# A nanobody interface with an Aquimarina LytR/AlgR family response regulator

The starting design is a nanobody (VHH) that sits against strands and adjoining loops of its target, a LytR/AlgR family response regulator transcription factor from Aquimarina. All structures and binding outcomes described here are predicted, and none is measured.

Target sequence: MTQNHIFLKESSSTSKILVHIGNEHIAVDINDIIKCEADGNYSLFTASNKSTYLVSKSLKYYEGLLSKKGFFRANRSTLININQIHSIYKKEAITLSNKERIVVSIRNKPKLIELIKSLS

Starting nanobody: QLQLVESGGGLVQAGGSMRLSCAASGSFSNRASGWHRQAPGKQRELVAAIRGTGTVYDDSVKGRFTISRDNTKNTVYLQMNSLKVEDTAVYYCARPGDGEDDDDYWGQGTQVTVSS

In silico complex, binder last:
């Protein structure tokens, strides 16, 4: 367990991640996370309450951790929470619950099509 | 091309304090920025980083070091308190490269030496 790593607990309770702020680990409900963005070797989480959390692990690390937990890699810089999708435009863009539009990369369009199929 | 210049390093007694500054030639552009250090014979390691209100610290410096950023001066600061001999290292300011595959920007480094 590290200070800035996500800790996921499987139980009848809500799944949480641990985010280190100051001298505390803050447990954030994974269902409240809208997206995670790359910033070099850092990642920036955006929550539904508009809070952001900077963590010292890459987006690739969190893609590996979160892809089985309902997160979808839309492009090289953005990992989104499927449960926060408001709408999908022409199999190329995703509007999130916070009204942000995320362009899905050409490389990830086949996976977006697969996602649309699974949600239908 | 963004340039980063560290200052404020030097010699300090254990238990003392020191403030490092990192002046950027341009905007940090809403990107993470922060400090890494490299002690002799060791790998470079993250010390602290900041983006907006978000901060991250290495376990070894929590409660002793504070990172801050002044966007009007394009400057990132590291306030180091309760310094220990093991904090002796070259401290580097860094910011991620502009694109995903681009090299990060690094300063030249400033030496911090903590004497007992």
């Amino acid at each position: 367990m590290t200070q800035n790593h996500i800790f996921l607990k499987e139980s009848s309770s809500t799944s949480k991640i641990l985010v280190h702020i100051g001298n505390e680990h803050i447990a954030v409900d994974i269902n409240d996370i809208i997206k995670c963005e790359a910033d070099g070797n850092y990642s920036l989480f955006t929550a539904s309450n508009k809070s952001t959390y900077l963590v010292s692990k890459s987006l690739k690390y969190y893609e590996g951790l979160l892809s089985k937990k309902g997160f979808f890699r839309a492009n090289r810089s953005t990992l989104i929470n499927i449960n926060q999708i408001h709408s999908i435009y022409k199999k190329e863009a995703i509007t999130l619950s916070n009204k942000e539009r995320i362009v899905v990369s050409i490389r990830n369009k086949p996976k977006l099509i697969e996602l649309i199929k699974s949600l239908s | 091309q963004l340039q980063l210049v560290e200052s404020g390093g030097g010699l300090v007694q254990a238990g003392g304090s020191m403030r490092l500054s990192c002046a950027a030639s341009g905007s940090f552009s809403n990107r993470a920025s922060g400090w890494h250090r490299q002690a002799p014979g060791k790998q470079r390691e993250l010390v602290a980083a900041i983006r907006g209100t978000g901060t991250v610290y290495d376990d070894s410096v929590k409660g002793r070091f504070t990172i801050s950023r002044d966007n009007t001066k394009n400057t990132v600061y590291l306030q180091m308190n309760s310094l220990k001999v093991e904090d002796t290292a070259v401290y580097y300011c860094a910011r991620p490269g502009d694109g995903e595959d681009d090299d990060d920007y690094w300063g030249q480094g400033t030496q911090v030496t903590v004497s007992s």

Numbering runs sequentially along each chain and follows no antibody scheme. Target Asp39 forms salt bridges with binder Arg31 in CDR1 and Arg51 in CDR2, and a hydrogen bond with the backbone of binder Ala32. Binder Ala32, Leu46, Ala49 and Pro96 gather around target Tyr42, while binder Arg51 also lies against target Leu44 and Leu54. Elsewhere, binder Val56, Lys62 and Glu100 meet target Ser56, His20 and Arg76, respectively.

All mutations are in the binder. Each mutant is built from and compared with the baseline, the best design up to that point.

## The surface around target Asp39, Tyr42 and Leu54

The first mutant combines Gly54Ala in CDR2 with Asp104Pro in CDR3. The original glycine only grazes target Leu54, as the aspartate does target Asn41. This mutant ranks better than the start and becomes the baseline. Binder Ala54 rests against target Thr52, Tyr53 and Leu54, binder Pro104 has no lasting contact, and binder Val56 trades target Ser56 for Leu54. The added methyl group plausibly fills space against the strand, although proline could also help by stiffening CDR3.

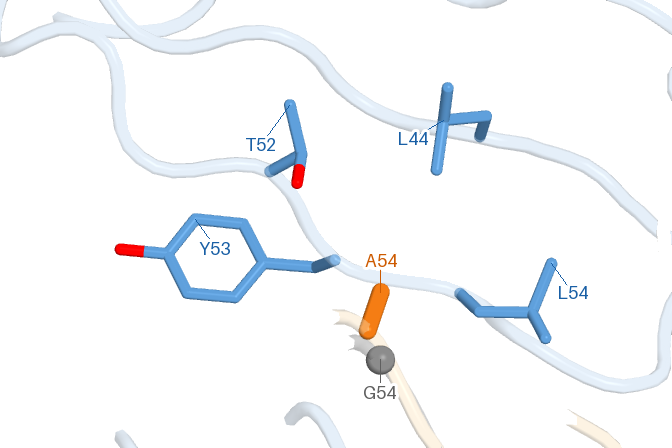
Gly54Ala beside target Leu44, Thr52, Tyr53 and Leu54, with the old residue in gray, the new one in orange and target residues in blue. In every panel, a dashed line is a polar contact in that particular model; some don't hold up in repeat predictions, and the text doesn't count them.

Arg51Leu and Pro96Ser replace the arginine that pairs with target Asp39 and a proline lying against target Asp39 and Tyr42. By the model, the result is less likely to bind, and the baseline stands. Binder Leu51 still touches target Asp39, Leu44 and Leu54 but cannot form a salt bridge. Binder Ser96 hydrogen-bonds to target Asp39 while leaving Tyr42, and binder Ala54 loses target Tyr53. The new hydrogen bond apparently does not make up for the lost charge pairing and aromatic contacts.

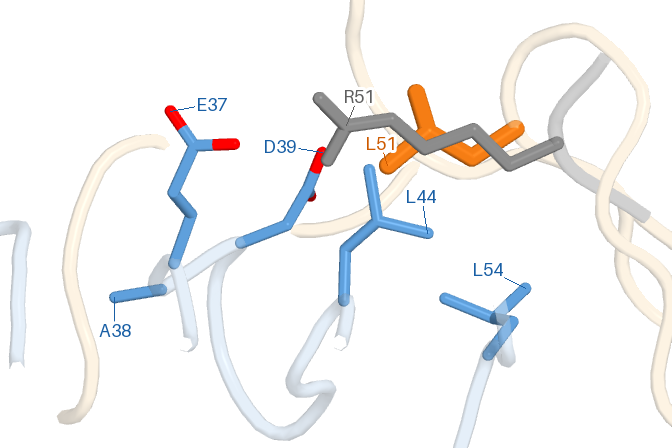
Arg51Leu with target Glu37, Asp39, Leu44 and Leu54.

Arg51Tyr, Val56Met and Pro96Arg alter the same partners of target Asp39, along with the valine resting on target Leu54. The mutant ranks far worse, and the model cannot place it reliably on the target. Loss of the salt bridge and crowding near target Tyr42 are both possible causes.

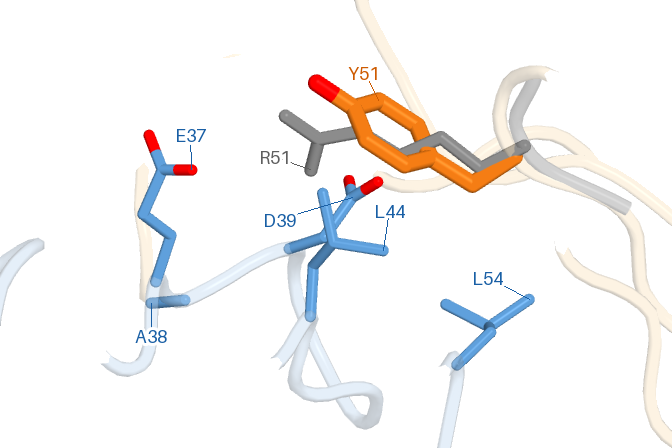
Arg51Tyr overlaid on the baseline pose, near target Asp39, Leu44 and Leu54.

Arg31His, Ala54Glu and Pro96Lys change the CDR1 arginine paired with target Asp39, the alanine on the strand bearing target Leu54, and the proline beside target Tyr42. Binding is far less likely, by the model, and no dependable arrangement emerges. Mostly neutral histidine may be a poor partner for aspartate, and the long charged side chains may not fit where compact nonpolar ones sit.

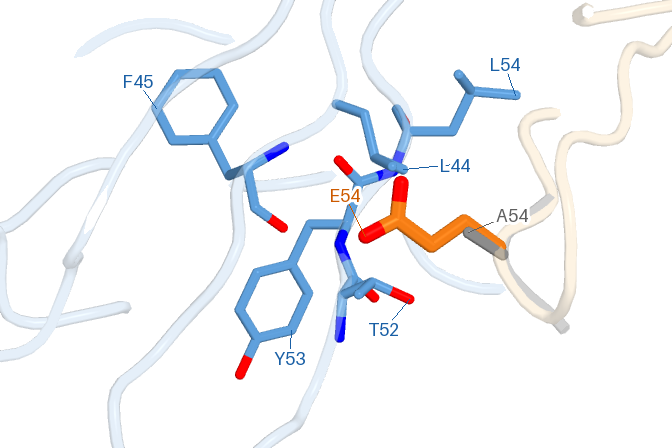
Ala54Glu superimposed on the baseline pose, with target Leu44, Thr52, Tyr53 and Leu54.

Ile50Val, made alone, shortens a residue that only brushes target Leu54. The mutant ranks about the same and is not carried forward. Valine keeps the same marginal contact, suggesting that the extra methyl group of isoleucine contributes little.

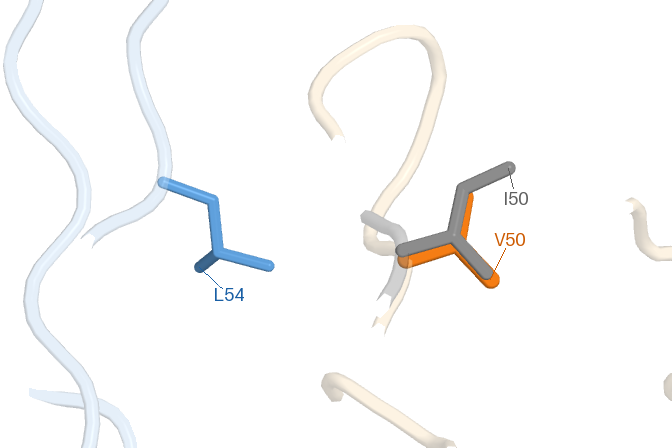
Ile50Val next to target Leu54.

Asn30Ser comes with Ala32Lys and Ala49Lys. The asparagine lies at the fringe of target Asp39, both alanines touch target Tyr42, and the backbone of binder Ala32 bonds to target Asp39. This combination ranks far worse, leaving the nanobody's position uncertain. There is probably too little room for lysines around the target's aromatic ring, though no single mutation can be blamed.

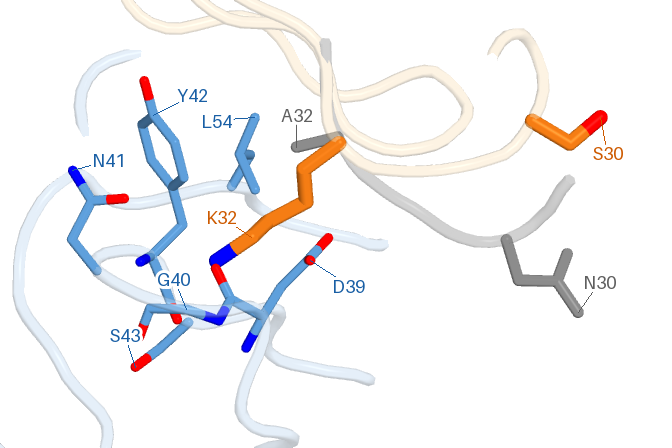
Ala32Lys and Asn30Ser mapped onto the baseline pose, near target Asp39, Asn41, Tyr42 and Leu54.

Ala49Leu, Thr53Tyr and Ala54Thr each enlarge a CDR2 side chain. In the baseline, these residues respectively touch target Tyr42, skim target Thr52, and lie along target Thr52 to Leu54. The mutant ranks worse, and its pose shifts. Binder Leu49 reaches target Tyr42 and Leu54, binder Tyr53 finds no consistent partner, and binder Thr54 exchanges the alanine's packing for a hydrogen bond to target Thr52.

In the shifted pose, the backbone of binder Gly97 bonds to target Asn41 and binder Glu100 meets target Ser58, but binder Asp59 approaches the like-charged target Glu24. The added bulk may push the nanobody into a less complementary position.

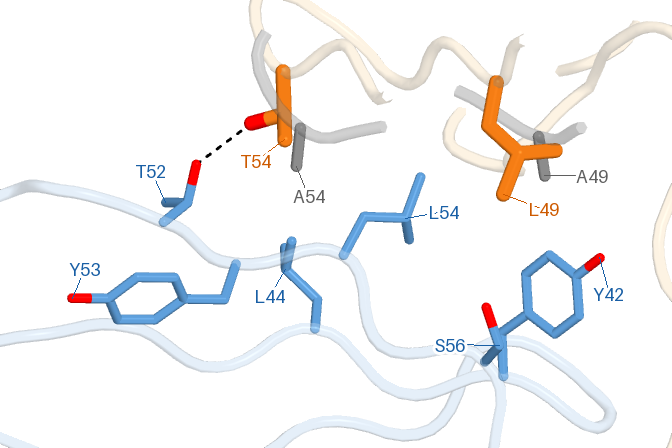
Ala54Thr and Ala49Leu with target Tyr42, Thr52, Tyr53 and Leu54.

Arg31Glu, Ile50Phe and Arg51Lys replace both arginines bridging to target Asp39 and the isoleucine at the edge of target Leu54. The model finds this mutant far less likely to bind and gives it no reliable placement. Glutamate would be expected to repel the target aspartate, although the accompanying mutations may add to the damage.

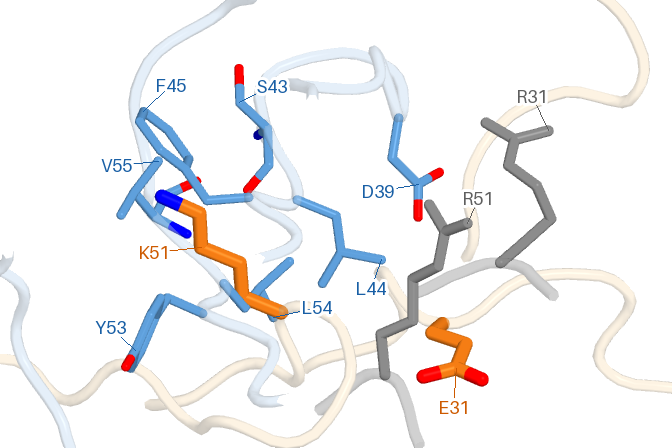
Arg51Lys and Arg31Glu overlaid on the baseline pose, with target Asp39, Leu44 and Leu54.

Arg31Gln removes a positive charge from beside target Asp39, while Tyr57Ala truncates a residue lying against target Gly22. Together they rank far worse, with no well-defined complex. Glutamine can hydrogen-bond but cannot supply a salt bridge, which may explain the decline, as may the missing aromatic ring.

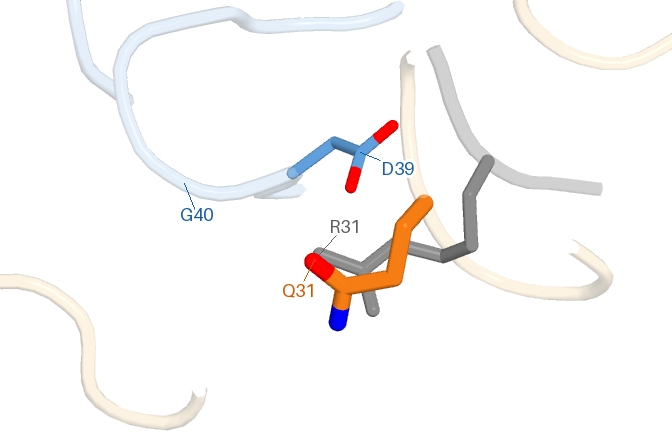
Arg31Gln beside target Asp39 and Gly40.

Arg31Ile is paired with Ile50Val, again changing a salt-bridge partner of target Asp39 and a faint contact with target Leu54. This mutant is far less likely to bind, by the model, and its orientation is unresolved. Because Ile50Val alone makes little difference on this baseline, Arg31Ile is the probable cause. The inference that target Asp39 needs this arginine also fits the mutants carrying histidine, glutamate or glutamine there.

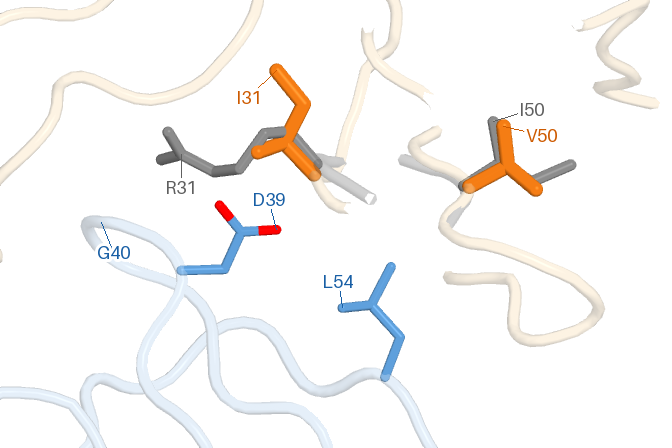
Arg31Ile and Ile50Val with target Asp39, Gly40 and Leu54.

## CDR2 opposite target Leu54 and Ser56

The baseline still carries only Gly54Ala and Asp104Pro. Val56Tyr puts a large aromatic side chain in place of the valine touching target Leu54. The mutant ranks better and is adopted as the baseline. Binder Tyr56 lies against target His20 and Ser56. Its neighbors Thr55 and Tyr57 gain backbone-to-backbone hydrogen bonds with target Gly22, and binder Tyr57 also gains a backbone hydrogen bond to target His20. The ring seems to span a gap that valine cannot, settling the CDR2 main chain against the target.

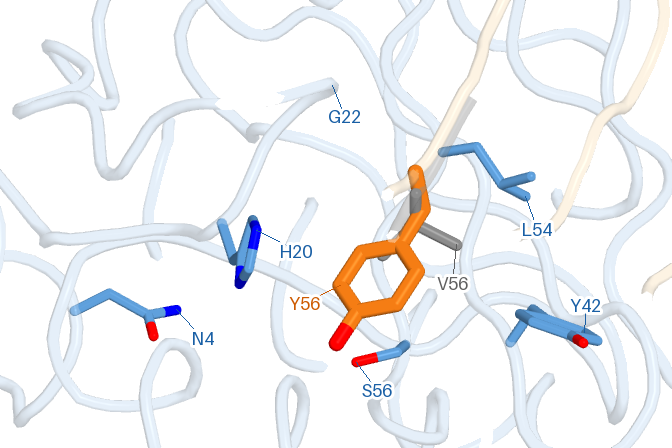
Val56Tyr among target His20, Gly22, Leu54 and Ser56.

Tyr56Lys then exchanges that ring, seated on target His20 and Ser56, for a flexible charged chain. The ranking is far worse, so tyrosine stays. Binder Lys56 hydrogen-bonds to the backbone of target His20, but binder Leu46 loses target Tyr42 and binder Ala54 loses target Tyr53 and Leu54. Binder Arg51 gains a salt bridge to target Glu37, and binder Asp59 and Glu100 reach target Asn23 and Ser58, respectively. These polar additions appear to be worth less than the packing that tyrosine supports.

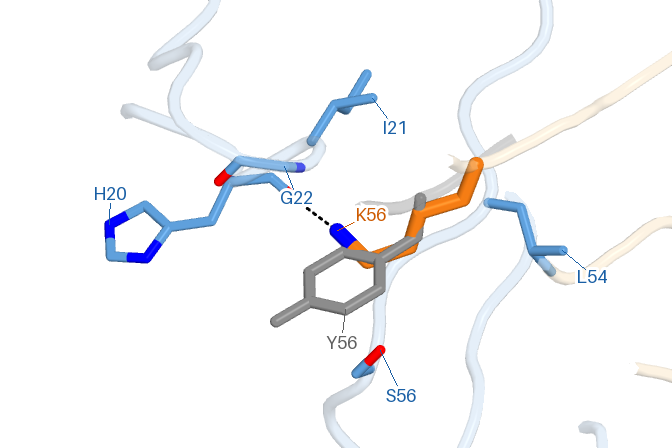
Tyr56Lys with target His20, Gly22, Leu54 and Ser56.

## The interface rim near target Arg76

Phe28Leu, Thr53Gly and Glu100Met change one residue in each CDR. The phenylalanine has no persistent target contact, the threonine grazes target Thr52, and the glutamate only skirts target Arg73 and Arg76. By the model, this mutant is more likely to bind, and all three mutations enter the baseline. Binder Met100 settles against target Ala38 and Arg76, whereas binder Leu28 and Gly53 make no regular contact. Methionine may suit the alanine methyl group and the aliphatic part of the arginine, but indirect effects of the other mutations cannot be excluded.

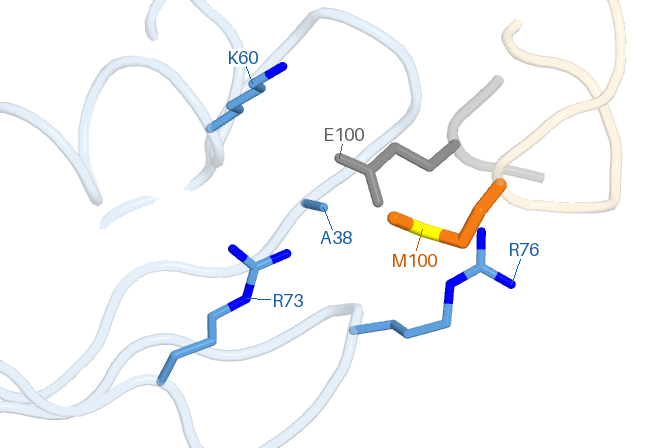
Glu100Met near target Ala38, Lys60, Arg73 and Arg76.

## Contacts from target His20 across to Asp39 and Tyr42

Tyr57Gln and Pro96His affect separate patches. The tyrosine lies on target Gly22 and Asn23 and makes backbone hydrogen bonds with target His20 and Gly22, while the proline fits against target Asp39, Gly40 and Tyr42. The pair ranks far worse and yields no trustworthy pose. Glutamine could in principle keep the backbone bonds, so lost ring packing or a poor fit for histidine is a plausible explanation.

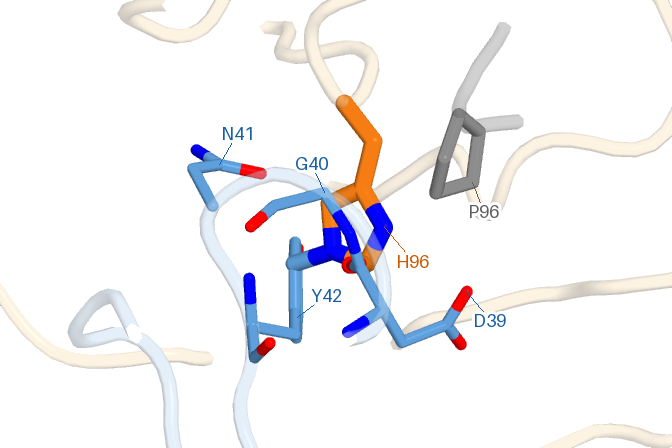
Pro96His beside target Asp39, Gly40, Asn41 and Tyr42.

Ile50Val and Asp58Arg alter residues in only glancing contact with target Leu54 and His20, respectively. Predicted binding becomes far less likely. The valine remains marginal and the arginine has no stable partner, yet binder Thr55 loses its bond to target Gly22, and target His20 loses both the packing of binder Tyr56 and the bond from binder Tyr57. Given the earlier neutrality of Ile50Val, Asp58Arg is the likelier cause. The aspartate may help hold CDR2 in shape, although its own target contacts do not explain the effect.

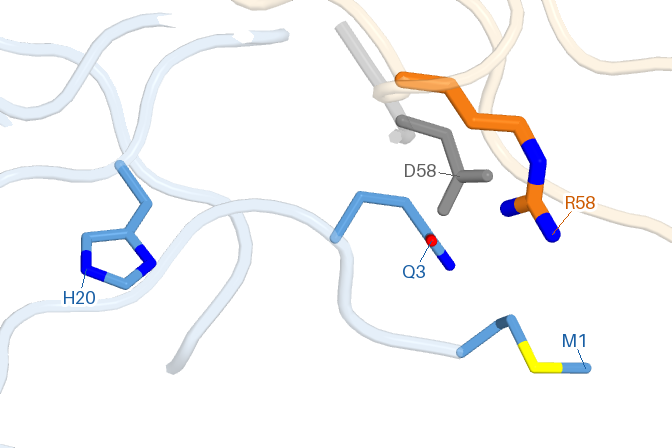
Asp58Arg with target Met1, Gln3 and His20.

Ala32Ile enlarges the alanine that bonds through its backbone to target Asp39 and touches target Tyr42 and Leu54. With it, Arg51Lys replaces the arginine that bridges to target Asp39 and rests on target Leu44 and Leu54. The mutant ranks far worse, and the model settles on no clear binding mode. Preserving charge is not enough here: branched isoleucine may crowd the site, or lysine may fail to reproduce the reach and geometry of arginine.

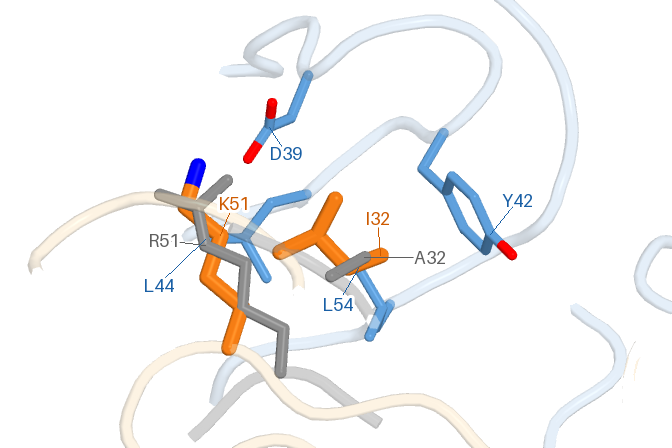
Ala32Ile and Arg51Lys with target Asp39, Tyr42, Leu44 and Leu54.

Ala32Ser, Gly34Asn and Asp101Tyr change that same alanine, a glycine just within reach of target Tyr42, and an aspartate with no sustained target contact. The model rates the mutant far less likely to bind and cannot position it with confidence, so the baseline is kept. Larger, polar groups beside target Tyr42 may disturb a close fit, though the CDR3 mutation could also contribute.

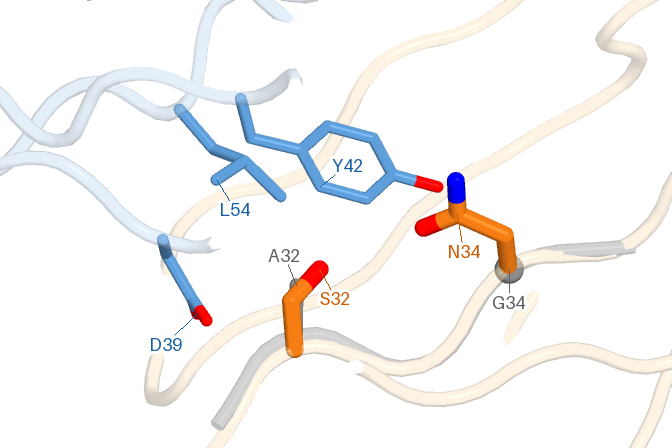
Ala32Ser and Gly34Asn superimposed on the baseline pose, near target Asp39, Tyr42 and Leu54.

## The interface as a whole

The best design carries Phe28Leu, Thr53Gly, Gly54Ala, Val56Tyr, Glu100Met and Asp104Pro. It ranks far better than the start, and its interface is predicted with confidence. The original contacts around target Asp39 and Tyr42 largely persist, CDR2 is more fully engaged, and binder framework residues Lys62 and Gly63 meet target Asn23.

Final nanobody: QLQLVESGGGLVQAGGSMRLSCAASGSLSNRASGWHRQAPGKQRELVAAIRGGATYYDDSVKGRFTISRDNTKNTVYLQMNSLKVEDTAVYYCARPGDGMDDDPYWGQGTQVTVSS

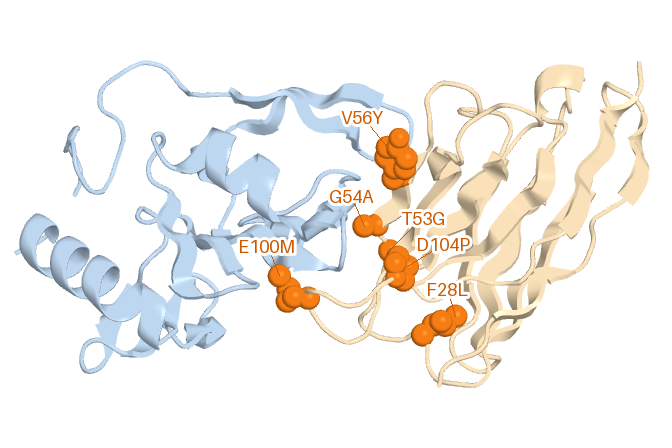
The final complex, with the target in pale blue, the binder in pale orange and side chains that differ from the start as orange spheres.

The predictions favor a binder that meets target Asp39 with arginines at positions 31 and 51, with the more direct evidence for position 31. Around target Tyr42 they favor compact binder residues, namely Ala32, Gly34, Ala49 and Pro96, although each of these is changed only in combination with other mutations.

Beyond this core, the clearest preference is for tyrosine at binder position 56, against target His20 and Ser56, with the backbones of binder Thr55 and Tyr57 bonded to target Gly22. A small alanine at binder position 54, facing target Tyr53 and Leu54, and a nonpolar methionine at binder position 100, facing target Ala38 and Arg76, both belong to favored combinations.

By the model, the binder changes to avoid are replacing either arginine at target Asp39, adding bulk or polarity around target Tyr42, putting lysine at position 56, and probably removing the ring at position 57 or reversing the charge at position 58. In these predictions, new hydrogen bonds and salt bridges do not compensate when close nonpolar packing is given up.